User: An exposed tyrosine on a helix marks this site on the LPS-assembly lipoprotein from Rhodobacterales. How does my minibinder sit against it?

Target: MWSPNRRTFLAACGALALAGCGFTPVYGPQGGGQALLGQIALSDPDSPNAYLFNRRIEERLGRAPSGAPYQLETTIRTESAGQGSLADGNTTRIRLVGDASFKLRDTASAETLTEGSTSSFTGYSTTGSTAATQASERDAEERLMIMLADRVIDRLMLVAADLPQ

Starting binder: SKELKKKLEKEERETSAEYRTARQKLWYVDVALYNHDRYGNKDMKLLRMLQRMKRMLQRMMKILFQRNQILWIQIQQV

Predicted structure:
């Protein structure tokens, strides 16, 4: 005889999963990180890489409304070079290096609150079809912009601890 | 034959160029969608047009990618 407790148990597990997904905020307040949420205005992206970089910043720090107290200025450069070779001399892998220079300003005073630069790299294979290589290049560029954005965010978080209220 | 391989290689280059072009267009559409949302733009006709372009480009890229892969495999068999 099958126990009705299995149906009750499965229903309870399902209810707990739904309650956990829908109504519990996952993000508690954080001291320095809270101070930057929704507070940093970005420049309009002028390239696909700037768009990818800005999107990642907004994913982690939120989008600033007009009149944001801080402005982030960035300059991004990328370079690529062959990294792997075969006995026949053909390139099998590309290294993609990115550098981001950044400056955080107080919007009202135009004072520079912090500035610096960071770099990162990634790579992709060139051993597939031409379209597959193009897709891999695109994915590598996106990964690189995310990595640069994350490193810039980490630097901004250090300053957030010292910002005035 | 050498003639078949040359034909396949030409088609492979052409489909990869079309794929690259579609990818570049998709990037500009993504930037336009981002700016539309970022500025709180309420032009719903423009939004729907950009979303249709995005879907069209994504579909075209999938087709071109699959065709390019088939051509590449056929070239390896010749």

Model: All structures and outcomes here are computed predictions, with no laboratory measurement behind them. The tyrosine is the target's Tyr51. The binder's first helix runs from target Thr130 and Gln134, across Tyr51, to Asp44 and Arg63. Its second helix covers the target from Gly128 to Ala132. Each trial is compared with the baseline, the best design so far.

User: What happens on changing binder glutamate 12 to threonine?

Model: Predicted affinity decreases. Glu12, in the first helix, hydrogen-bonds to the backbone and side chain of target Thr130. Threonine makes no steady contact, probably because it is too short, although binder Ser16 now hydrogen-bonds to Thr130. Glutamate stays.

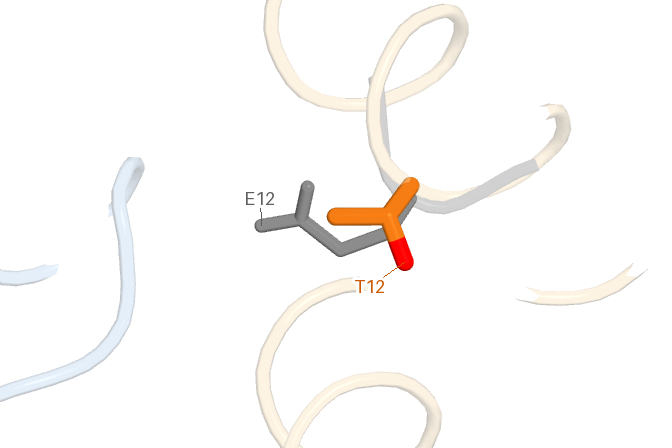
Glutamate 12 to threonine, with the old side chain in gray overlaid on the new in orange; target residues, blue in close-ups, are too distant to appear. These views use one predicted model apiece and draw its polar contacts as dashes; the text goes by what most predictions agree on, which may be fewer bonds.

User: And aspartate 30 to asparagine?

Model: This replacement is predicted to be tolerated. Both residues rest against target Tyr51 from the first helix, suggesting that the negative charge is dispensable. With no gain, the baseline stands.

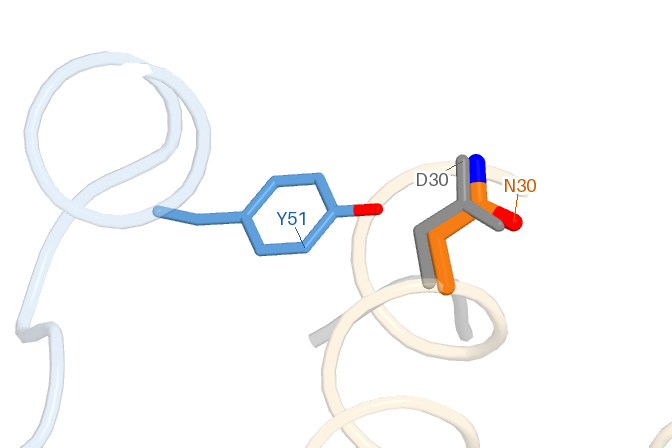
Aspartate 30 to asparagine, beside target Tyr51.

User: What about aspartate 30 to leucine?

Model: Predicted affinity decreases sharply. The variant cannot be placed on the target with confidence, so there are no reliable contacts to compare with aspartate's against Tyr51, and the cause is unclear. Aspartate remains.

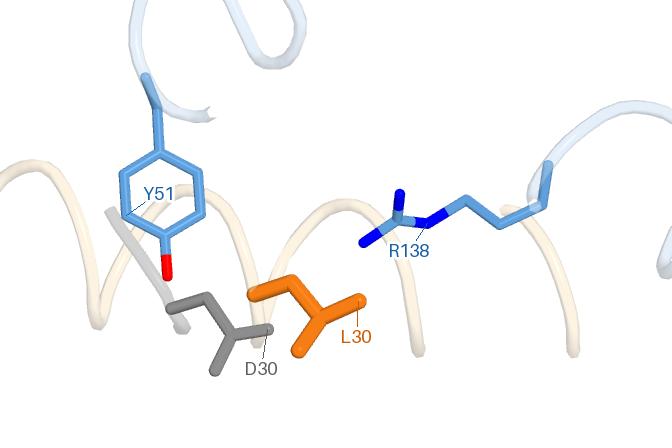
Aspartate 30 to leucine, overlaid on the baseline pose near target Tyr51 and Arg138.

User: In the second helix, how does tryptophan 72 to serine fare?

Model: It is predicted to be damaging. The broad ring lies over the target loop at Gly128 and Ser129, whereas serine reaches only Ser129. Binder Glu12 also loses its bond to the target's Thr130 backbone. Covering this loop may steady the region, and tryptophan is kept.

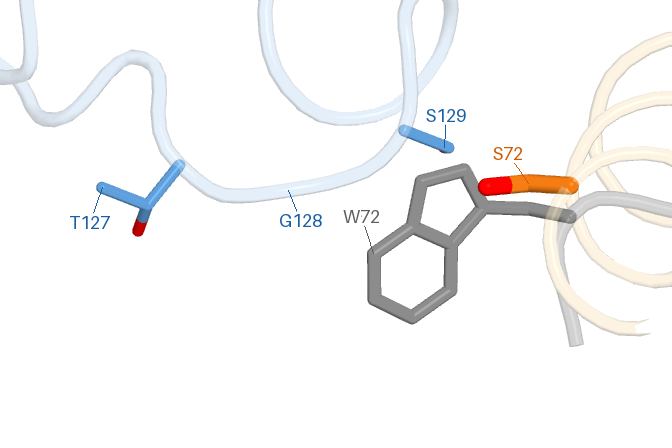
Tryptophan 72 to serine, by target Thr127, Gly128 and Ser129.

User: What does tryptophan 27 to glutamine do?

Model: Predicted affinity increases greatly. In the first helix, Trp27 touches target Pro48 and Leu52. Glutamine keeps Pro48 and trades Leu52 for Arg138, while binder Tyr28 settles against Pro48. A slimmer, polar side chain may suit this partly charged spot and let its neighbor approach. Gln27 enters the baseline.

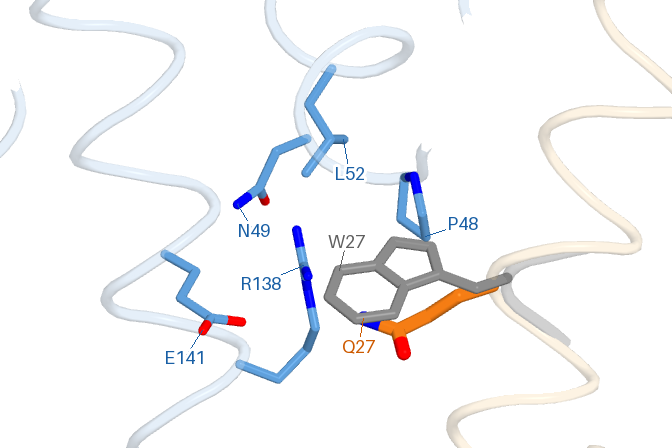
Tryptophan 27 to glutamine, among target Pro48, Asn49, Leu52, Arg138 and Glu141.

User: How about arginine 20 to proline?

Model: The replacement is predicted to be damaging. In this baseline, Arg20 contacts target Gln134 and forms a salt bridge with Glu137. Proline keeps only the Gln134 contact, while binder Arg38 gains one with target Leu42. Proline also lacks the backbone amide hydrogen that a helix uses, so the cost could come from strain in the first helix. Arginine stays.

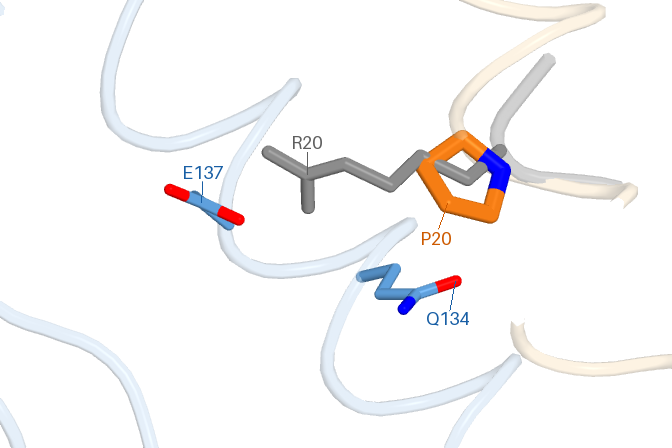
Arginine 20 to proline, near target Gln134 and Glu137.

User: And methionine 60 to lysine?

Model: Predicted affinity is essentially unchanged. Neither residue makes lasting contact with the target from this second-helix position, which probably explains it. Binder Asn35 gains a contact with target Pro45, but the baseline stands.

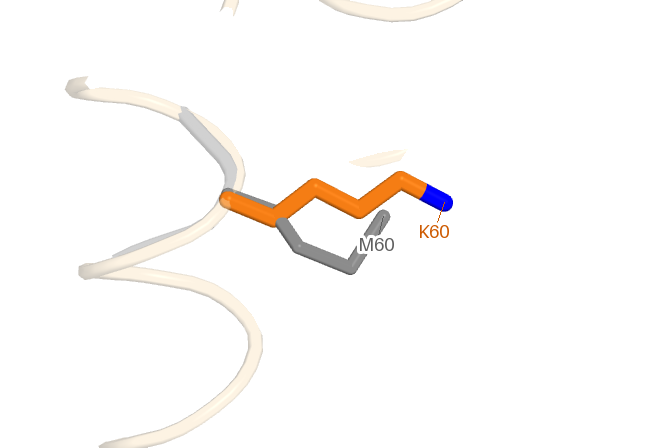
Methionine 60 to lysine, with the old binder overlaid on the new pose and no target residue nearby.

User: What follows from tyrosine 19 to leucine?

Model: It is predicted to be tolerated. Tyr19, in the first helix, leans on target Ala131 and Gln134, and leucine retains Ala131. Hydrogen bonds from binder Glu12 to the target's Thr130 backbone and from binder Asn68 to target Ser129 also disappear, apparently at little net cost. Leucine is not carried forward.

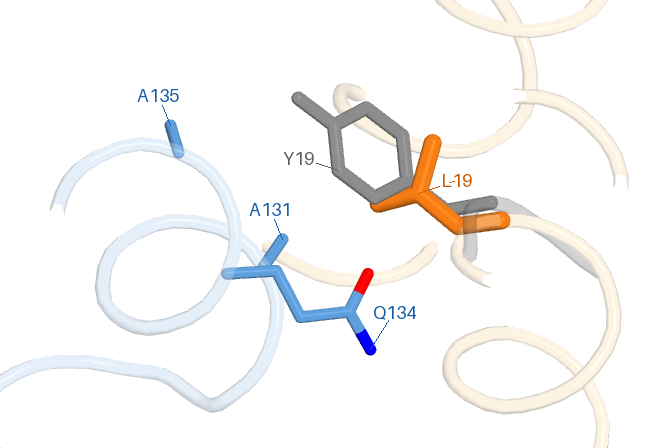
Tyrosine 19 to leucine, by target Ala131, Gln134 and Ala135.

User: And serine 16 to alanine?

Model: This is predicted to be advantageous. Alanine preserves serine's contact with target Thr130 and its backbone hydrogen bond to Gln134, and adds contact with Ala131. Binder Glu12 also nestles against Thr130. A small, nonpolar residue plausibly fits this close approach better, and alanine favors helices. Ala16 joins Gln27 in the baseline.

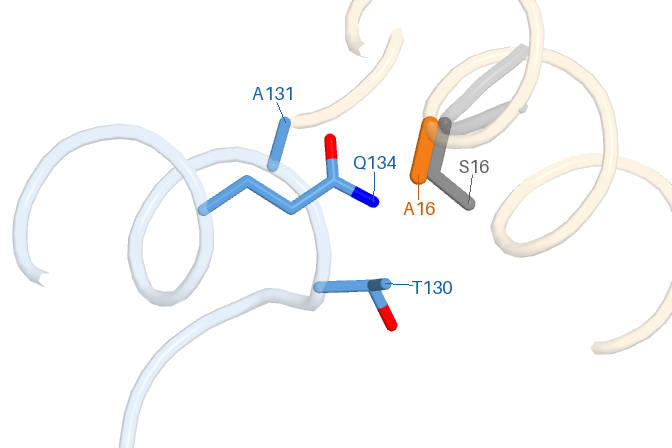
Serine 16 to alanine, against target Thr130, Ala131 and Gln134.

User: What does arginine 20 to asparagine do?

Model: Predicted affinity holds about level. Asparagine touches target Gln134 but gives up the Glu137 salt bridge. Hydrogen bonds from binder Ala16 to target Gln134 and binder Arg38 to target Leu42 go too. The bridge seems dispensable, pointing to the backbone as proline's problem. The baseline is unchanged.

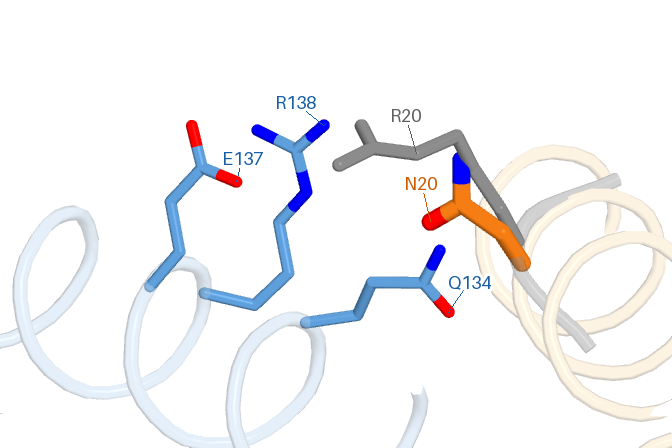
Arginine 20 to asparagine, near target Gln134, Glu137 and Arg138.

User: How does asparagine 68 to phenylalanine fare?

Model: There is a large decrease in predicted affinity. From the second helix, Asn68 hydrogen-bonds to target Ser129 and the Ala131 backbone. Phenylalanine touches Thr130 and Ala131 but cannot make those bonds. Binder Glu12 loses part of its hold on Thr130, and Ala16 loses Ala131, suggesting that the ring crowds this patch. Gains elsewhere, including a salt bridge from binder Arg23 to target Glu137, do not compensate, so asparagine stays.

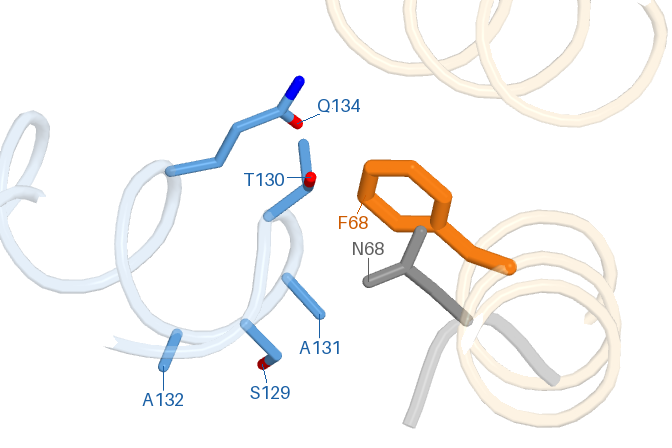
Asparagine 68 to phenylalanine, with target Ser129 through Ala132 and Gln134.

User: What about tyrosine 34 to glutamate?

Model: It is predicted to be severely damaging. Tyr34, in the first helix, fits among target Pro45, Tyr51 and Glu58 and hydrogen-bonds to Glu58. Glutamate still meets Tyr51 and pairs with target Arg63, but brings a negative charge close to Glu58. Binder Arg38 also loses its bond to target Leu42. Repulsion and lost ring contacts are the likely causes, and tyrosine remains.

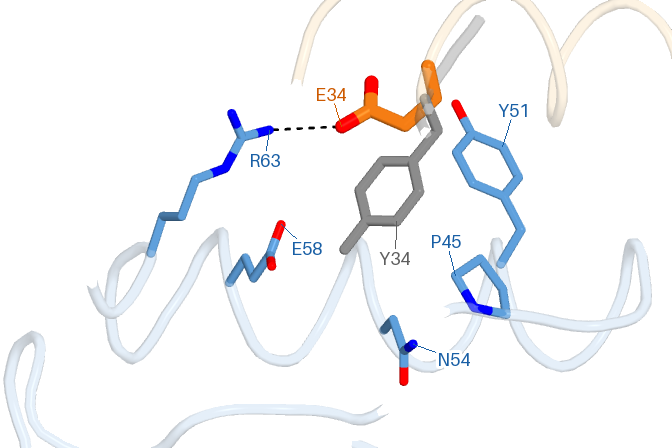
Tyrosine 34 to glutamate, among target Pro45, Tyr51, Asn54, Glu58 and Arg63.

User: And next door, asparagine 35 to glycine?

Model: Predicted affinity decreases steeply. Asn35 only grazes target Pro45, and the variant has no reliable bound arrangement, so contacts do not explain this. Glycine's flexibility may destabilize the first helix. The baseline keeps asparagine.

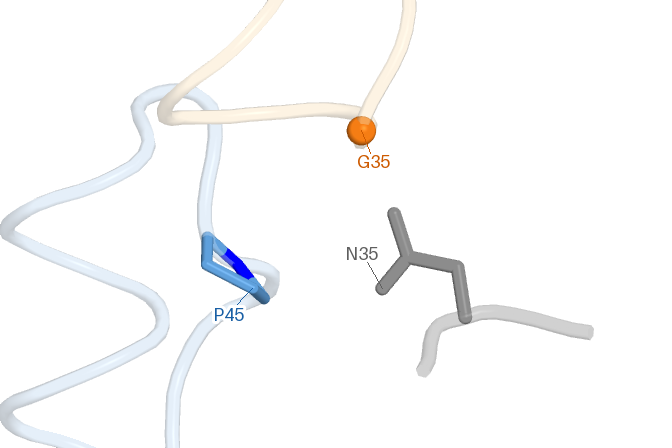
Asparagine 35 to glycine, overlaid on the baseline pose near target Pro45.

User: What happens with arginine 20 to tyrosine?

Model: Tyrosine is predicted to be tolerated. Like asparagine, it keeps contact with target Gln134 without a salt bridge to Glu137. There seems to be room for a ring but no benefit, so arginine stays.

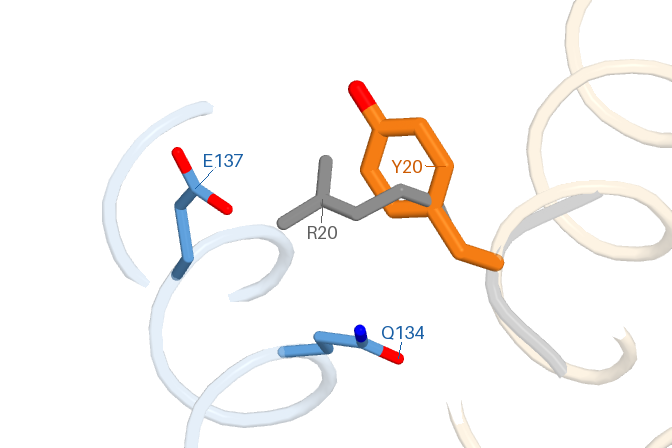
Arginine 20 to tyrosine, beside target Gln134 and Glu137.

User: And the trial of aspartate 30 to tryptophan?

Model: Predicted affinity hardly moves, leaving the baseline as it is. Tryptophan lies against target Tyr51, as aspartate does. Since this large, mostly nonpolar residue is accepted, neither bulk nor lost charge alone explains the leucine result.

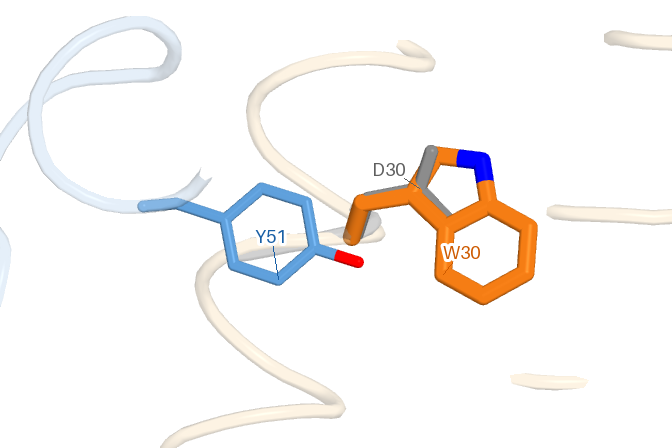
Aspartate 30 to tryptophan, against target Tyr51.

User: What does glutamine 27 to isoleucine do?

Model: Predicted affinity decreases. Isoleucine holds on to target Pro48 but loses Arg138. Tryptophan lacks that contact too, so a flexible, polar side chain that spans both target residues appears preferable. Glutamine is retained.

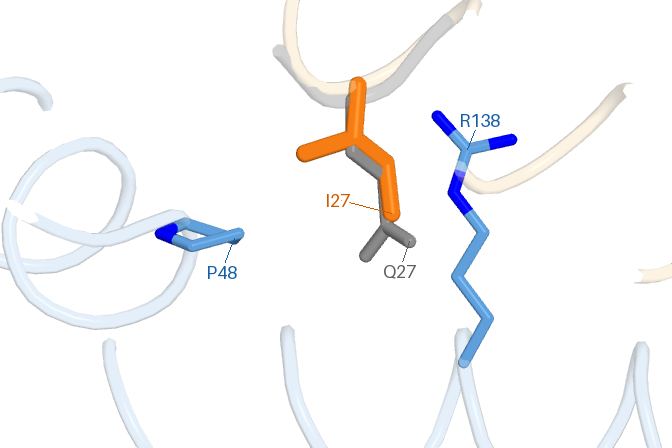
Glutamine 27 to isoleucine, near target Pro48 and Arg138.

User: How about arginine 20 to lysine?

Model: This replacement is predicted to be tolerated. Lysine touches target Gln134 but, despite its positive charge, does not reproduce the salt bridge to Glu137. That again suggests the bridge adds little, and the baseline stands.

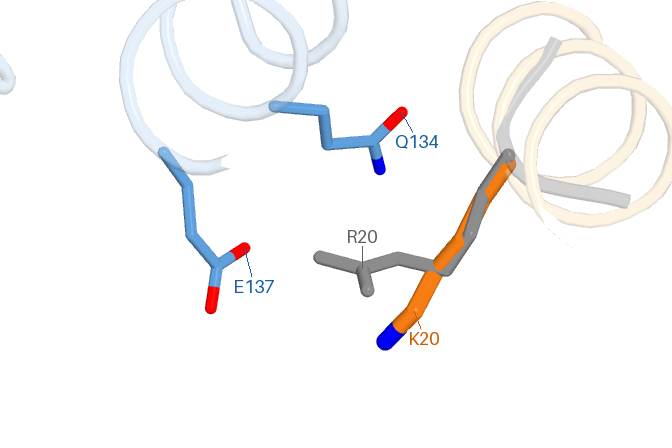
Arginine 20 to lysine, by target Gln134 and Glu137.

User: And arginine 38 to valine?

Model: Predicted affinity stays about the same. Near the end of the first helix, Arg38 hydrogen-bonds to the target's Leu42 backbone, forms a salt bridge with Asp44 and lies against Arg63. Valine merely brushes Arg63, while binder Val31 gains contact with target Pro48. The polar contacts may be worth little in competition with water. Valine is not adopted.

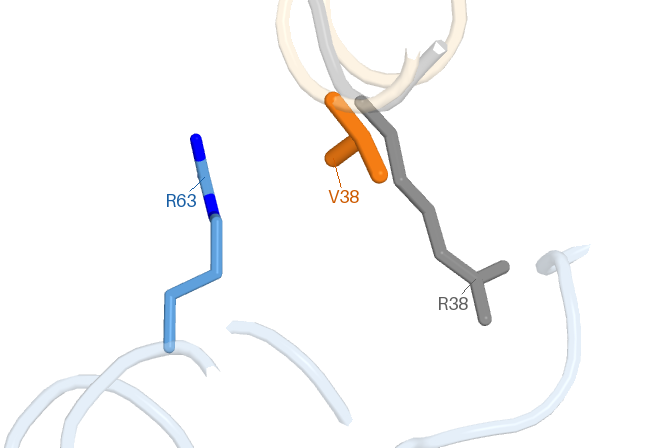
Arginine 38 to valine, with the old binder overlaid on the new pose near target Arg63.

User: Which design comes out best overall?

Model: The one combining tryptophan 27 to glutamine with serine 16 to alanine. Its predicted affinity is far above the starting binder's, and its interface is modelled with confidence.

Final binder: SKELKKKLEKEERETAAEYRTARQKLQYVDVALYNHDRYGNKDMKLLRMLQRMKRMLQRMMKILFQRNQILWIQIQQV

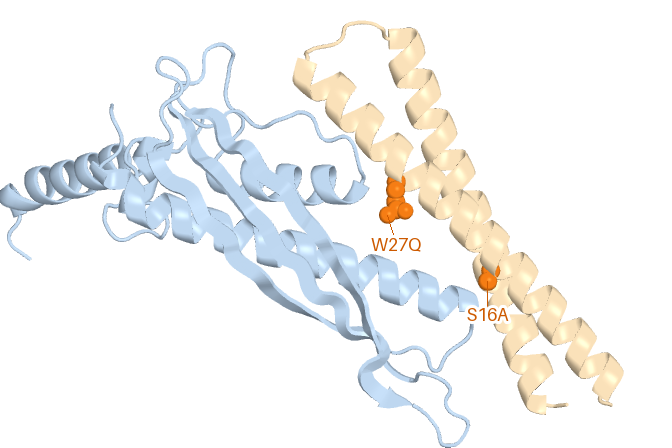
The final complex, with the target pale blue, the binder pale orange, and binder Ala16 and Gln27 as orange spheres.

User: So what does this target want from a binder?

Model: Against the target stretch from Gly128 to Ala131, the predictions favor hydrogen-bonding side chains at binder Glu12 and Asn68, a small nonpolar Ala16 and a broad ring at Trp72. Farther along, they favor a slim, polar Gln27 between target Pro48 and Arg138, and Tyr34 with its ring against target Pro45 and Tyr51 and its hydroxyl bonded to Glu58.

Binder positions 19, 38 and 60 accept the replacements tried, position 20 accepts asparagine, tyrosine or lysine, and position 30 accepts asparagine or tryptophan. The predictions disfavor proline at 20 and glycine at 35 within the helix, tryptophan or isoleucine at 27, leucine at 30, a negative charge at 34, a bulky ring at 68, and short side chains at 12 or 72.